Editing an antibody Fv against a DUF503 protein

The target is a DUF503 domain-containing protein from a Syntrophomonadaceae bacterium, and the sequence used may be a single domain of it. The binding site spans a helix, a neighbouring strand and nearby loops.

Target sequence: MFVAYGKAEIYLPYSQSLKDKRMLVKGVIDRLRKRFSISVAEIDCHELRQRSIIGFSLVSHQNRDLENFLHVIEETLYFYSDQMEITSFHYEINDVFTP

Starting Fv: VH: DVQLQESGPSLVKPSQTLSLTCSVTGDSVTVQVLSWIRKFPGNRLEYMGYVLSTGYTYYNPSLKSRISITRDTSKNQYYLDLNSVTTEDTATYYCANNFLRYWGQGTLVTVSA VL: DIVLTQSPATLSVTPGNSVSLSCRASQSISNSLHWYQQKSHESPRLLIKAASNLESGIPSRFSGSGSGTDFTLSINSVETEDFGMYFCQQNYERLLTFGGGTKLEIK

Predicted starting complex, target first:
């Protein structure tokens, strides 16, 4: 079984409040959930009005499926809004449950 | 701060491959998308394509058969190859990151016999 | 392709006067239009993102407005350092395109 997991760091230079940040972050999380069978959430920077860290994970029986999903996830993040920037995108793919 | 610097030959002969390197220094953790853009004589700008941190690429359809954008993450270097050049490929070539927020200084490449 | 048409091609202005630069898109691009300045022998500099968001470090005399197909960059009380080329750029689609530019020059 292959598992992909990672995180994206997001900068929101025009956000004026935590409410504004949370609306954008919720929107992109909802967009990712709509496009993928994904576990995704904000995992850090919850109280920062201009930063967020989103974590995600996916499983597949093929490594290639996860590679394809990861670049579509990254592209989705980059094009979601002009009011946010993706400042880092890190991931790993592991073959798990093999003795 | 992030600094981008293009490098490569300033003169290329027709039918050869134009090969450029973009070197990224400074806060390299912020560079996850690298784009190539060129500016023709007469100030027309053309977007050439990008490479994502996953290695996925997008190319301008007008260049798709001739262009390759690659990267070496261990060196923080990004590469542009443009095949079968003509004099119409003479331009100043820029790399830019973070959706064209930060640009390199540009390098003029002349295609001439 | 989304075509961006900038007008005028050249704008002559006396320092201290105000100007407006136009960018028109061939289709609606919502607010996905950005403005750049490029001076001679320099790389482009981002001024305005998403039609109206002024970038950090850019003087407040610069402002942007518009949505859909018609966009305006305004410079209130032009200074001598403002002369150069101005480009609009869209990222509504993956194929990014630029306007032909407006040259701002001293009258």
């Amino acid at each position: 079984m292959f598992v992909a997991y990672g995180k994206a760091e997001i900068y929101l230079p025009y956000s004026q409040s935590l409410k504004d940040k949370r609306m954008l972050v919720k929107g992109v999380i909802d967009r990712l959930r709509k496009r993928f069978s994904i576990s995704v959430a904000e995992i850090d920077c919850h109280e920062l009005r201009q930063r967020s860290i989103i974590g995600f994970s996916l499983v597949s029986h093929q490594n290639r499926d996860l590679e394809n999903f990861l670049h579509v996830i990254e592209e989705t993040l980059y094009f979601y809004s002009d009011q946010m920037e993706i400042t880092s995108f890190h991931y790993e793919i592991n073959d798990v449950f093999t003795p | 701060d992030v600094q981008l610097q293009e490098s490569g030959p300033s003169l290329v002969k027709p039918s050869q491959t134009l090969s450029l390197t973009c070197s990224v220094t400074g806060d390299s953790v912020t560079v996850q998308v690298l784009s190539w853009i060129r500016k023709f004589p007469g100030n027309r700008l053309e977007y050439m394509g990008y490479v994502l941190s996953t290695g996925y690429t997008y190319y301008n359809p007008s260049l798709k058969s001739r262009i390759s954008i690659t990267r070496d993450t261990s060196k923080n270097q990004y590469y542009l190859d443009l095949n079968s050049v003509t004099t119409e490929d003479t331009a100043t070539y820029y790399c830019a990151n973070n959706f064209l927020r930060y640009w390199g200084q540009g390098t003029l490449v002349t295609v001439s016999a | 392709d989304i075509v961006l048409t900038q007008s005028p091609a050249t704008l002559s202005v006396t320092p201290g006067n105000s100007v407006s630069l136009s960018c028109r898109a061939s289709q609606s691009i919502s607010n996905s239009l950005h403005w750049y300045q490029q001076k001679s022998h320099e790389s482009p500099r981002l001024l305005i993102k998403a039609a109206s968001n002024l970038e950090s470090g850019i003087p407040s005399r610069f402002s942007g407005s518009g949505s859909g197909t018609d966009f305006t960059l305004s410079i209130n009380s032009v200074e001598t350092e403002d002369f150069g080329m101005y480009f609009c750029q869209q990222n509504y689609e993956r194929l990014l395109t630029f306007g032909g530019g407006t040259k701002l020059e001293i009258k």

HC and LC mark the antibody's heavy and light chains, each numbered sequentially, and residues without a chain label belong to the target. Nothing here is measured in a laboratory: every structure and every outcome is a computed prediction.

The site's helix presents L70, H71, E74, E75, Y78 and F79, its strand runs from E85 to Y91, and its loops supply Y14 and D82. Each mutant is compared with the parent sequence, meaning the best design up to that point.

Mutant 1. The edits are HC V31T/S53A/N98M. HC V31 in CDR-H1 has no steady contact, HC S53 in CDR-H2 hydrogen bonds to E74 through both backbone and side chain, and HC N98 in CDR-H3 hydrogen bonds to E85. Predicted binding is far stronger, and this becomes the parent sequence. HC T31 grazes T87, HC A53 keeps the backbone bond and rests against F89, and HC M98 lies on Y78 and F79. Nearby, LC K49 gains a salt bridge to E85 and HC R101 a hydrogen bond to Y14. Covering aromatic rings with nonpolar side chains plausibly helps, but no single edit can be credited.

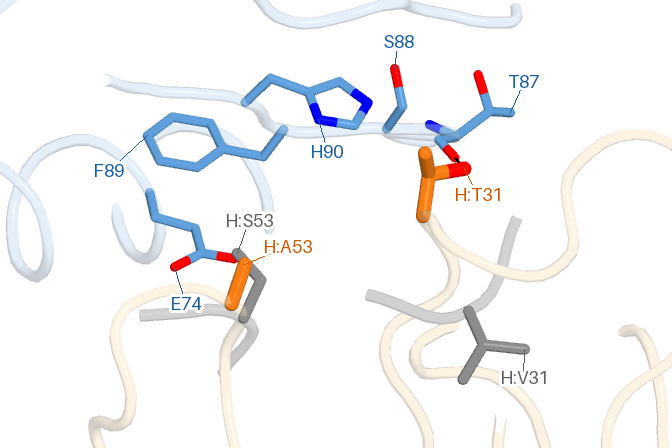
HC S53A and V31T near E74, T87 and F89, with old side chains gray, new ones orange and target residues blue. Each close-up shows one of several predicted models, with close polar atoms joined by dashes; the text follows the consensus of the predictions, so the two can differ.

Mutant 2. In HC T31P/L52Y/Y56F, the replaced threonine grazes T87, the leucine sits against E74 and E75, and the tyrosine lies on H71. The mutant ranks far lower and is dropped. It has no reliable pose from which to read contacts. Proline may constrain CDR-H1, or the larger ring at HC 52 may crowd the helix, but the edits cannot be separated.

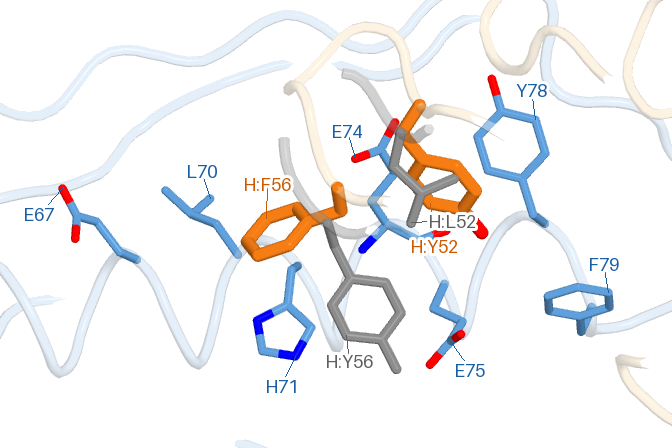
HC L52Y and Y56F laid onto the parent's pose, beside H71, E74 and E75.

Mutant 3. HC R101K changes a CDR-H3 arginine that hydrogen bonds to Y14 and both packs against E85 and forms a salt bridge with it. Predicted binding is weaker, so arginine stays. Lysine retains only the salt bridge. Arginine's broad guanidinium group may span these partners better in this parent, although the lost contacts do not establish the cause.

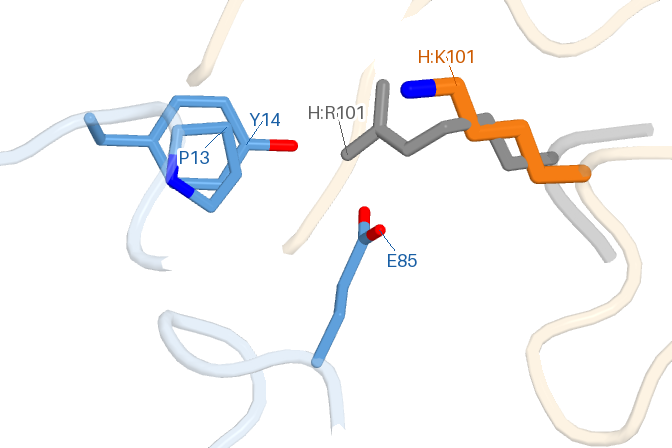
HC R101K with P13, Y14 and E85.

Mutant 4. HC T30A trims a CDR-H1 residue with no steady target contact. The ranking is about the same, and the parent sequence stands. Alanine makes no lasting contact either, which fits the lack of effect.

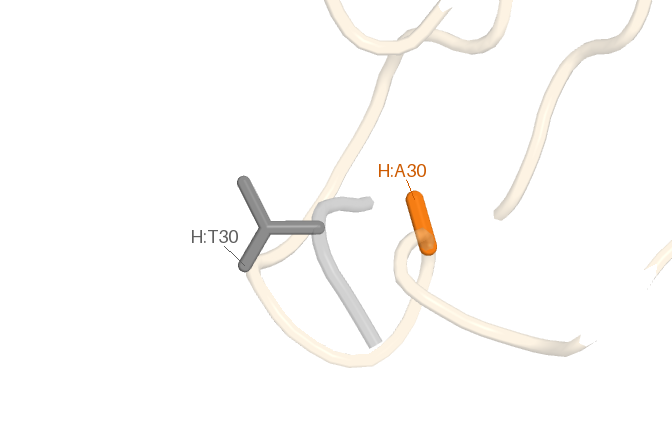
HC T30A, with the old binder laid onto the new pose and no target residue close enough to draw.

Mutant 5. LC N31S alters a CDR-L1 residue that only brushes D82. Predicted binding is essentially unchanged, and the edit is not kept. Serine brushes D82 too, while LC A50 loses its contact there. Either small polar residue seems adequate at this edge.

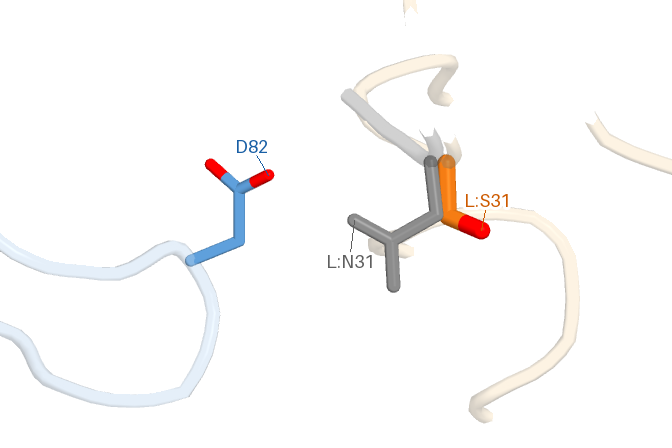
LC N31S beside D82.

Mutant 6. HC V33A shortens a CDR-H1 side chain that rests on Y78. The mutant is predicted to bind more tightly and becomes the parent sequence. Alanine still touches Y78 and adds a backbone hydrogen bond to it. HC T31 now pairs backbone to backbone with F89, and HC T54 also reaches F89. Removing valine's branches probably lets the loop settle closer to the helix and strand.

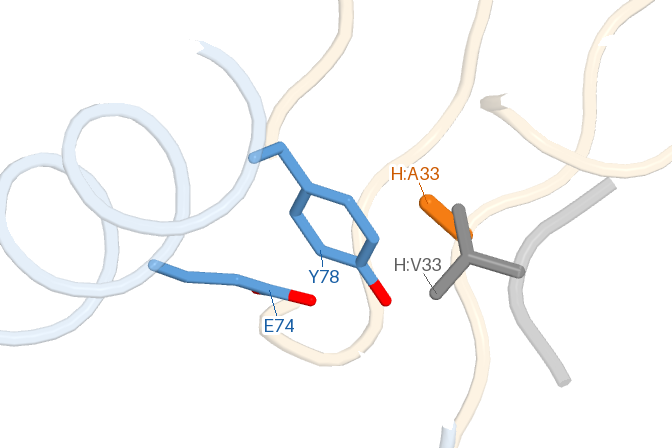
HC V33A with E74 and Y78.

Mutant 7. HC F99N replaces a CDR-H3 ring that lies against Y78, E85 and I86. The mutant ranks about level with the parent sequence and is set aside. Asparagine touches only E85. HC N97 gains a hydrogen bond to E85, while the LC K49 salt bridge and the LC S32 bond to D82 disappear. The new bond may partly offset these losses, but the ring seems dispensable.

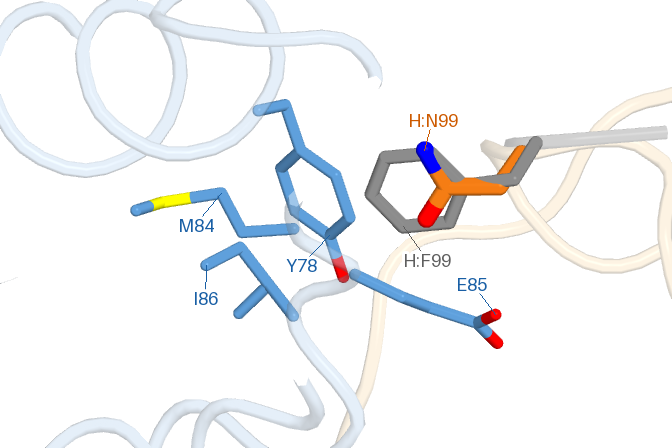
HC F99N among Y78, M84, E85 and I86.

Mutant 8. LC N53I edits a CDR-L2 residue that leans on Y14. Predicted binding hardly moves, so asparagine remains. Isoleucine touches Q83 as well as Y14, but the LC S32 bond to D82 and the LC K49 bridge to E85 are lost. Added packing and lost polar contacts may cancel.

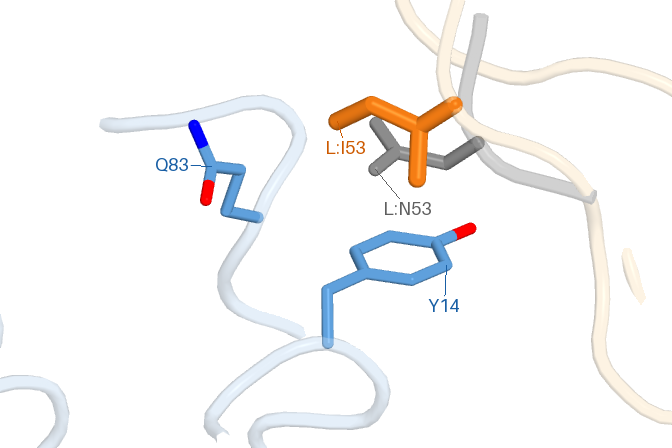
LC N53I with Y14 and Q83.

Mutant 9. HC T30A is made again, now alongside HC A33, and the threonine still has no steady contact. The result is a better predicted binder, which becomes the parent sequence. Alanine just reaches F89, LC A50 regains contact with D82, and HC A33 loses its backbone bond to Y78. These small shifts do not explain the gain. The contrast with mutant 4 suggests that the edit's effect depends on the rest of CDR-H1.

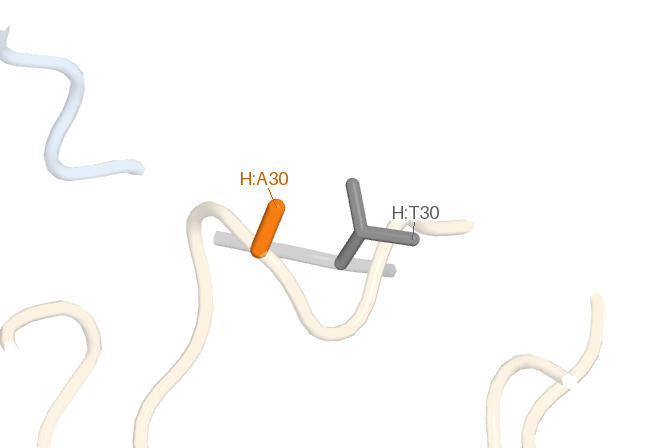
HC T30A, with no target residue near enough to be shown.

Mutant 10. HC A30T/T54A is combined with LC R94K. HC A30 grazes F89. HC T54 nestles among L70, H71, F89 and Y91, and bonds to E74 through backbone and side chain. LC R94 in CDR-L3 forms a salt bridge with E75 and lies on F79. This is a poorer predicted binder and is discarded. LC K94 preserves both contacts, and HC T30 touches S88 and bonds to the T87 backbone, which HC Q32 releases. HC A54 keeps only Y91 and the backbone bond to E74. The underfilled pocket is a plausible cause, but the mutant also reverses the preceding gain.

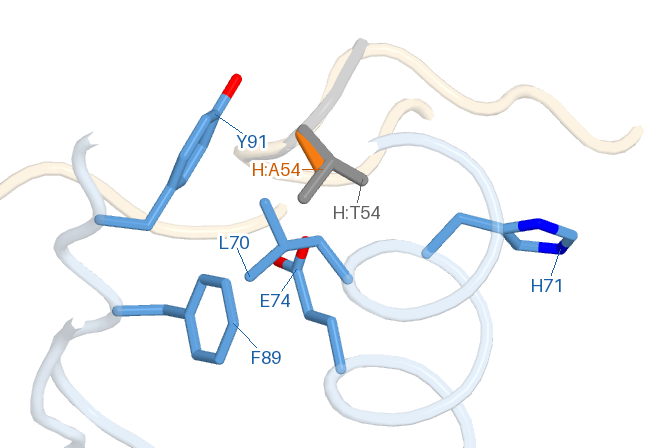
HC T54A among L70, H71, E74, F89 and Y91.

Mutant 11. HC T54Q alone changes the threonine that fills this pocket and bonds to E74. Predicted binding is far weaker, and threonine is retained. No dependable pose emerges. Glutamine can also form hydrogen bonds, but it is probably too long for a space that suits threonine's compact pairing of methyl and hydroxyl groups.

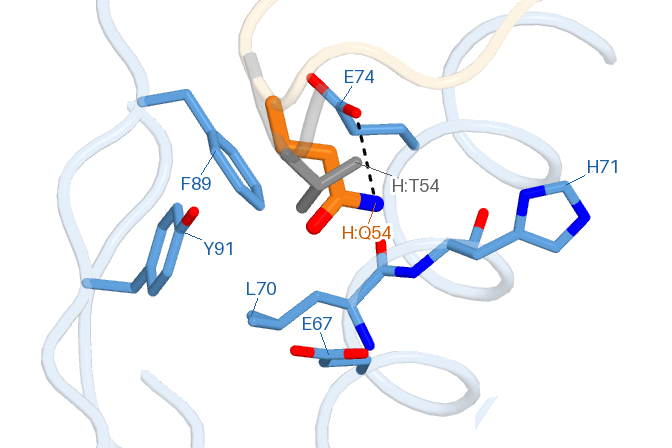
HC T54Q with L70, H71, E74, F89 and Y91.

Mutant 12. HC A30F is joined by LC K49S/N91A. HC A30 lightly touches F89, the framework residue LC K49 lies against Y14 and D82 while pairing with E85, and LC N91 hydrogen bonds to D82. The mutant ranks far lower and is not carried forward. LC S49 bonds to Y14 but gives up the salt bridge, and LC A91 only brushes D82. HC F30 skims E85 and T87, while HC T31 and Q32 lose their bonds to the strand's backbone. A displaced CDR-H1 and fewer partners for the acidic residues could both contribute.

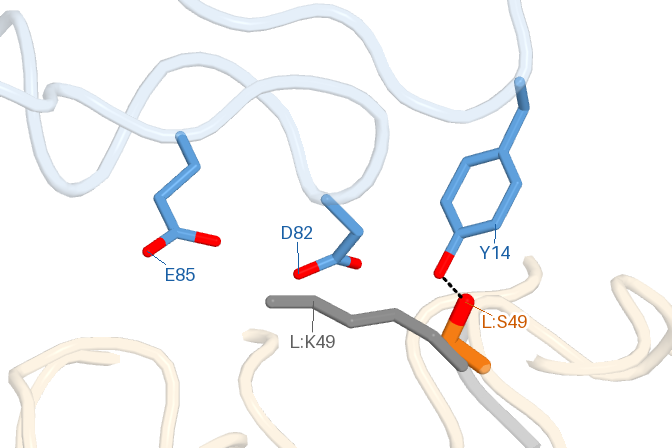
LC K49S with Y14, D82 and E85.

Mutant 13. HC F99N is repeated in the current parent sequence, where the ring still contacts Y78, E85 and I86. Predicted binding is about the same, and phenylalanine stays. Asparagine again touches only E85, and HC N97 again bonds to that glutamate. The LC K49 bridge and the HC R101 bond to Y14 are lost, suggesting that this region can rearrange at little cost.

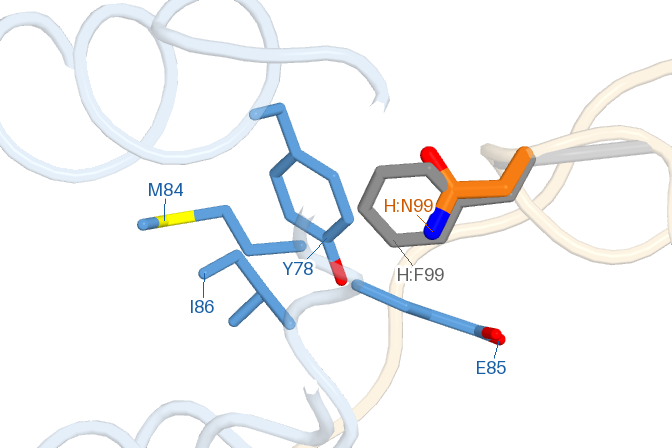
HC F99N beside Y78, E85 and I86.

Mutant 14. HC F99Y adds a hydroxyl to the same ring against Y78, E85 and I86. The ranking holds steady, and the edit is not adopted. Tyrosine keeps the packing and bonds to the I86 backbone, while HC R101 loses its bond to Y14. One bond may simply substitute for the other.

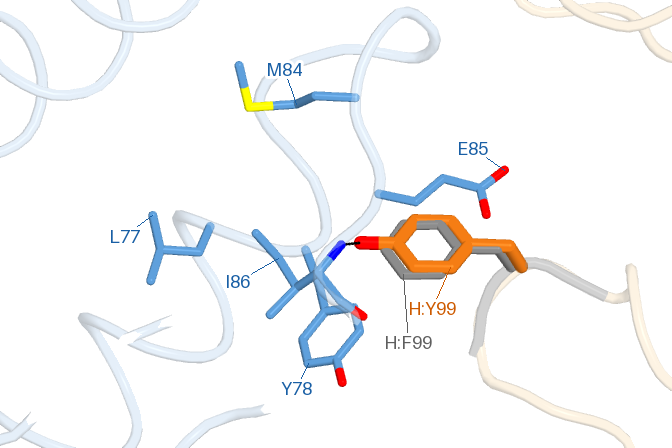
HC F99Y with L77, Y78, E85 and I86.

Mutant 15. HC Q32N shortens a CDR-H1 residue that hydrogen bonds to the T87 backbone. Predicted binding shows no clear change, so glutamine remains. Asparagine only skims Y78, T87 and S88, but HC T31 gains contact with H90 and HC A33 recovers its backbone bond to Y78. The neighbours appear to compensate.

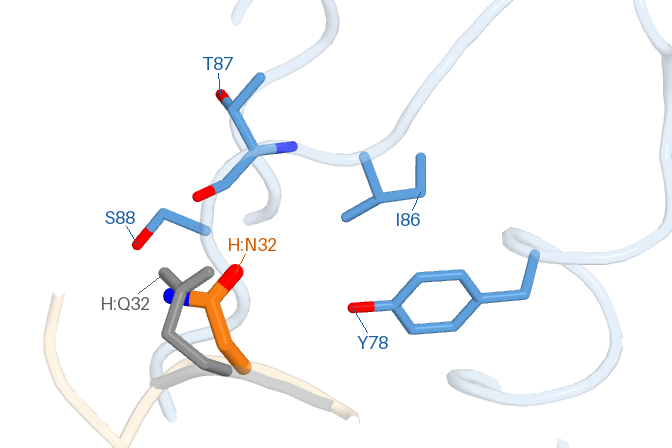
HC Q32N near Y78, T87 and S88.

Mutant 16. HC Q32N/F99Q/R101K alters the glutamine bonded to T87, the ring against Y78, E85 and I86, and the arginine linking Y14 and E85. The mutant ranks about equal to the parent sequence, which is retained. HC N32 makes only glancing contacts, HC Q99 touches Y78 and E85, and HC K101 keeps the salt bridge alone. LC K49 loses its bridge, and LC E55 approaches the like-charged E85. The contacts do not explain why lysine is tolerated here and not in mutant 3, so the preference for arginine seems conditional.

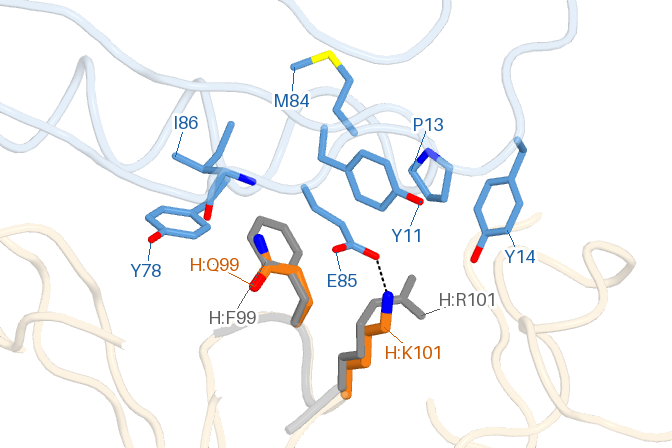
HC F99Q and R101K with Y14, Y78, E85 and I86.

The best design overall is mutant 9, which carries HC T30A/V31T/V33A/S53A/N98M and an unchanged LC. It ranks far above the starting Fv, and its interface is modelled with confidence.

Final Fv: VH: DVQLQESGPSLVKPSQTLSLTCSVTGDSVATQALSWIRKFPGNRLEYMGYVLATGYTYYNPSLKSRISITRDTSKNQYYLDLNSVTTEDTATYYCANMFLRYWGQGTLVTVSA VL: DIVLTQSPATLSVTPGNSVSLSCRASQSISNSLHWYQQKSHESPRLLIKAASNLESGIPSRFSGSGSGTDFTLSINSVETEDFGMYFCQQNYERLLTFGGGTKLEIK

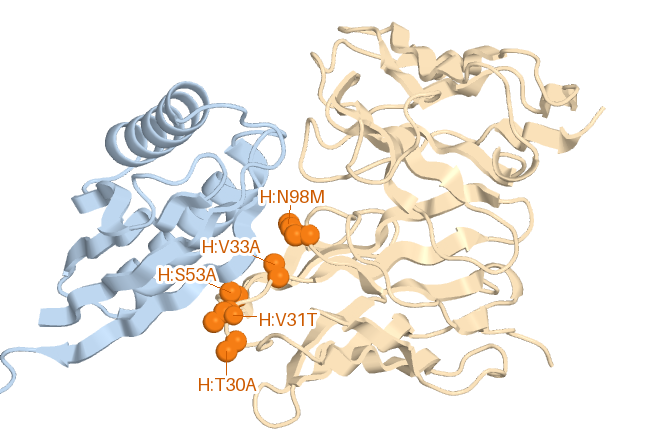
The final complex, with the target pale blue, the binder pale orange and side chains that differ from the start as orange spheres.

Against this target, the predictions favor a close fit along the helix and strand. The clearest preference is compact threonine at HC 54, bonding to E74 among L70, H71, F89 and Y91. Alanine is favored at HC 33 against Y78 and, in that setting, at HC 30, with HC T31 pairing with the F89 backbone. Nonpolar HC A53 on F89 and HC M98 on Y78 and F79 are supported only as a group with HC T31.

The other acidic residues have polar or positive partners in the best model: HC Y50 and LC R94 for E75, LC S32 and N91 for D82, and HC R101 and LC K49 for E85. Not all of these bonds are essential, and HC 32, HC 99, LC 31 and LC 53 accept the substitutions tried without predicted gain. The predictions argue against a long side chain at HC 54 and, less consistently, lysine at HC 101. They also disfavor the combinations that enlarge HC 52 while placing proline at HC 31, or enlarge HC 30 while stripping the LC of partners for D82 and E85.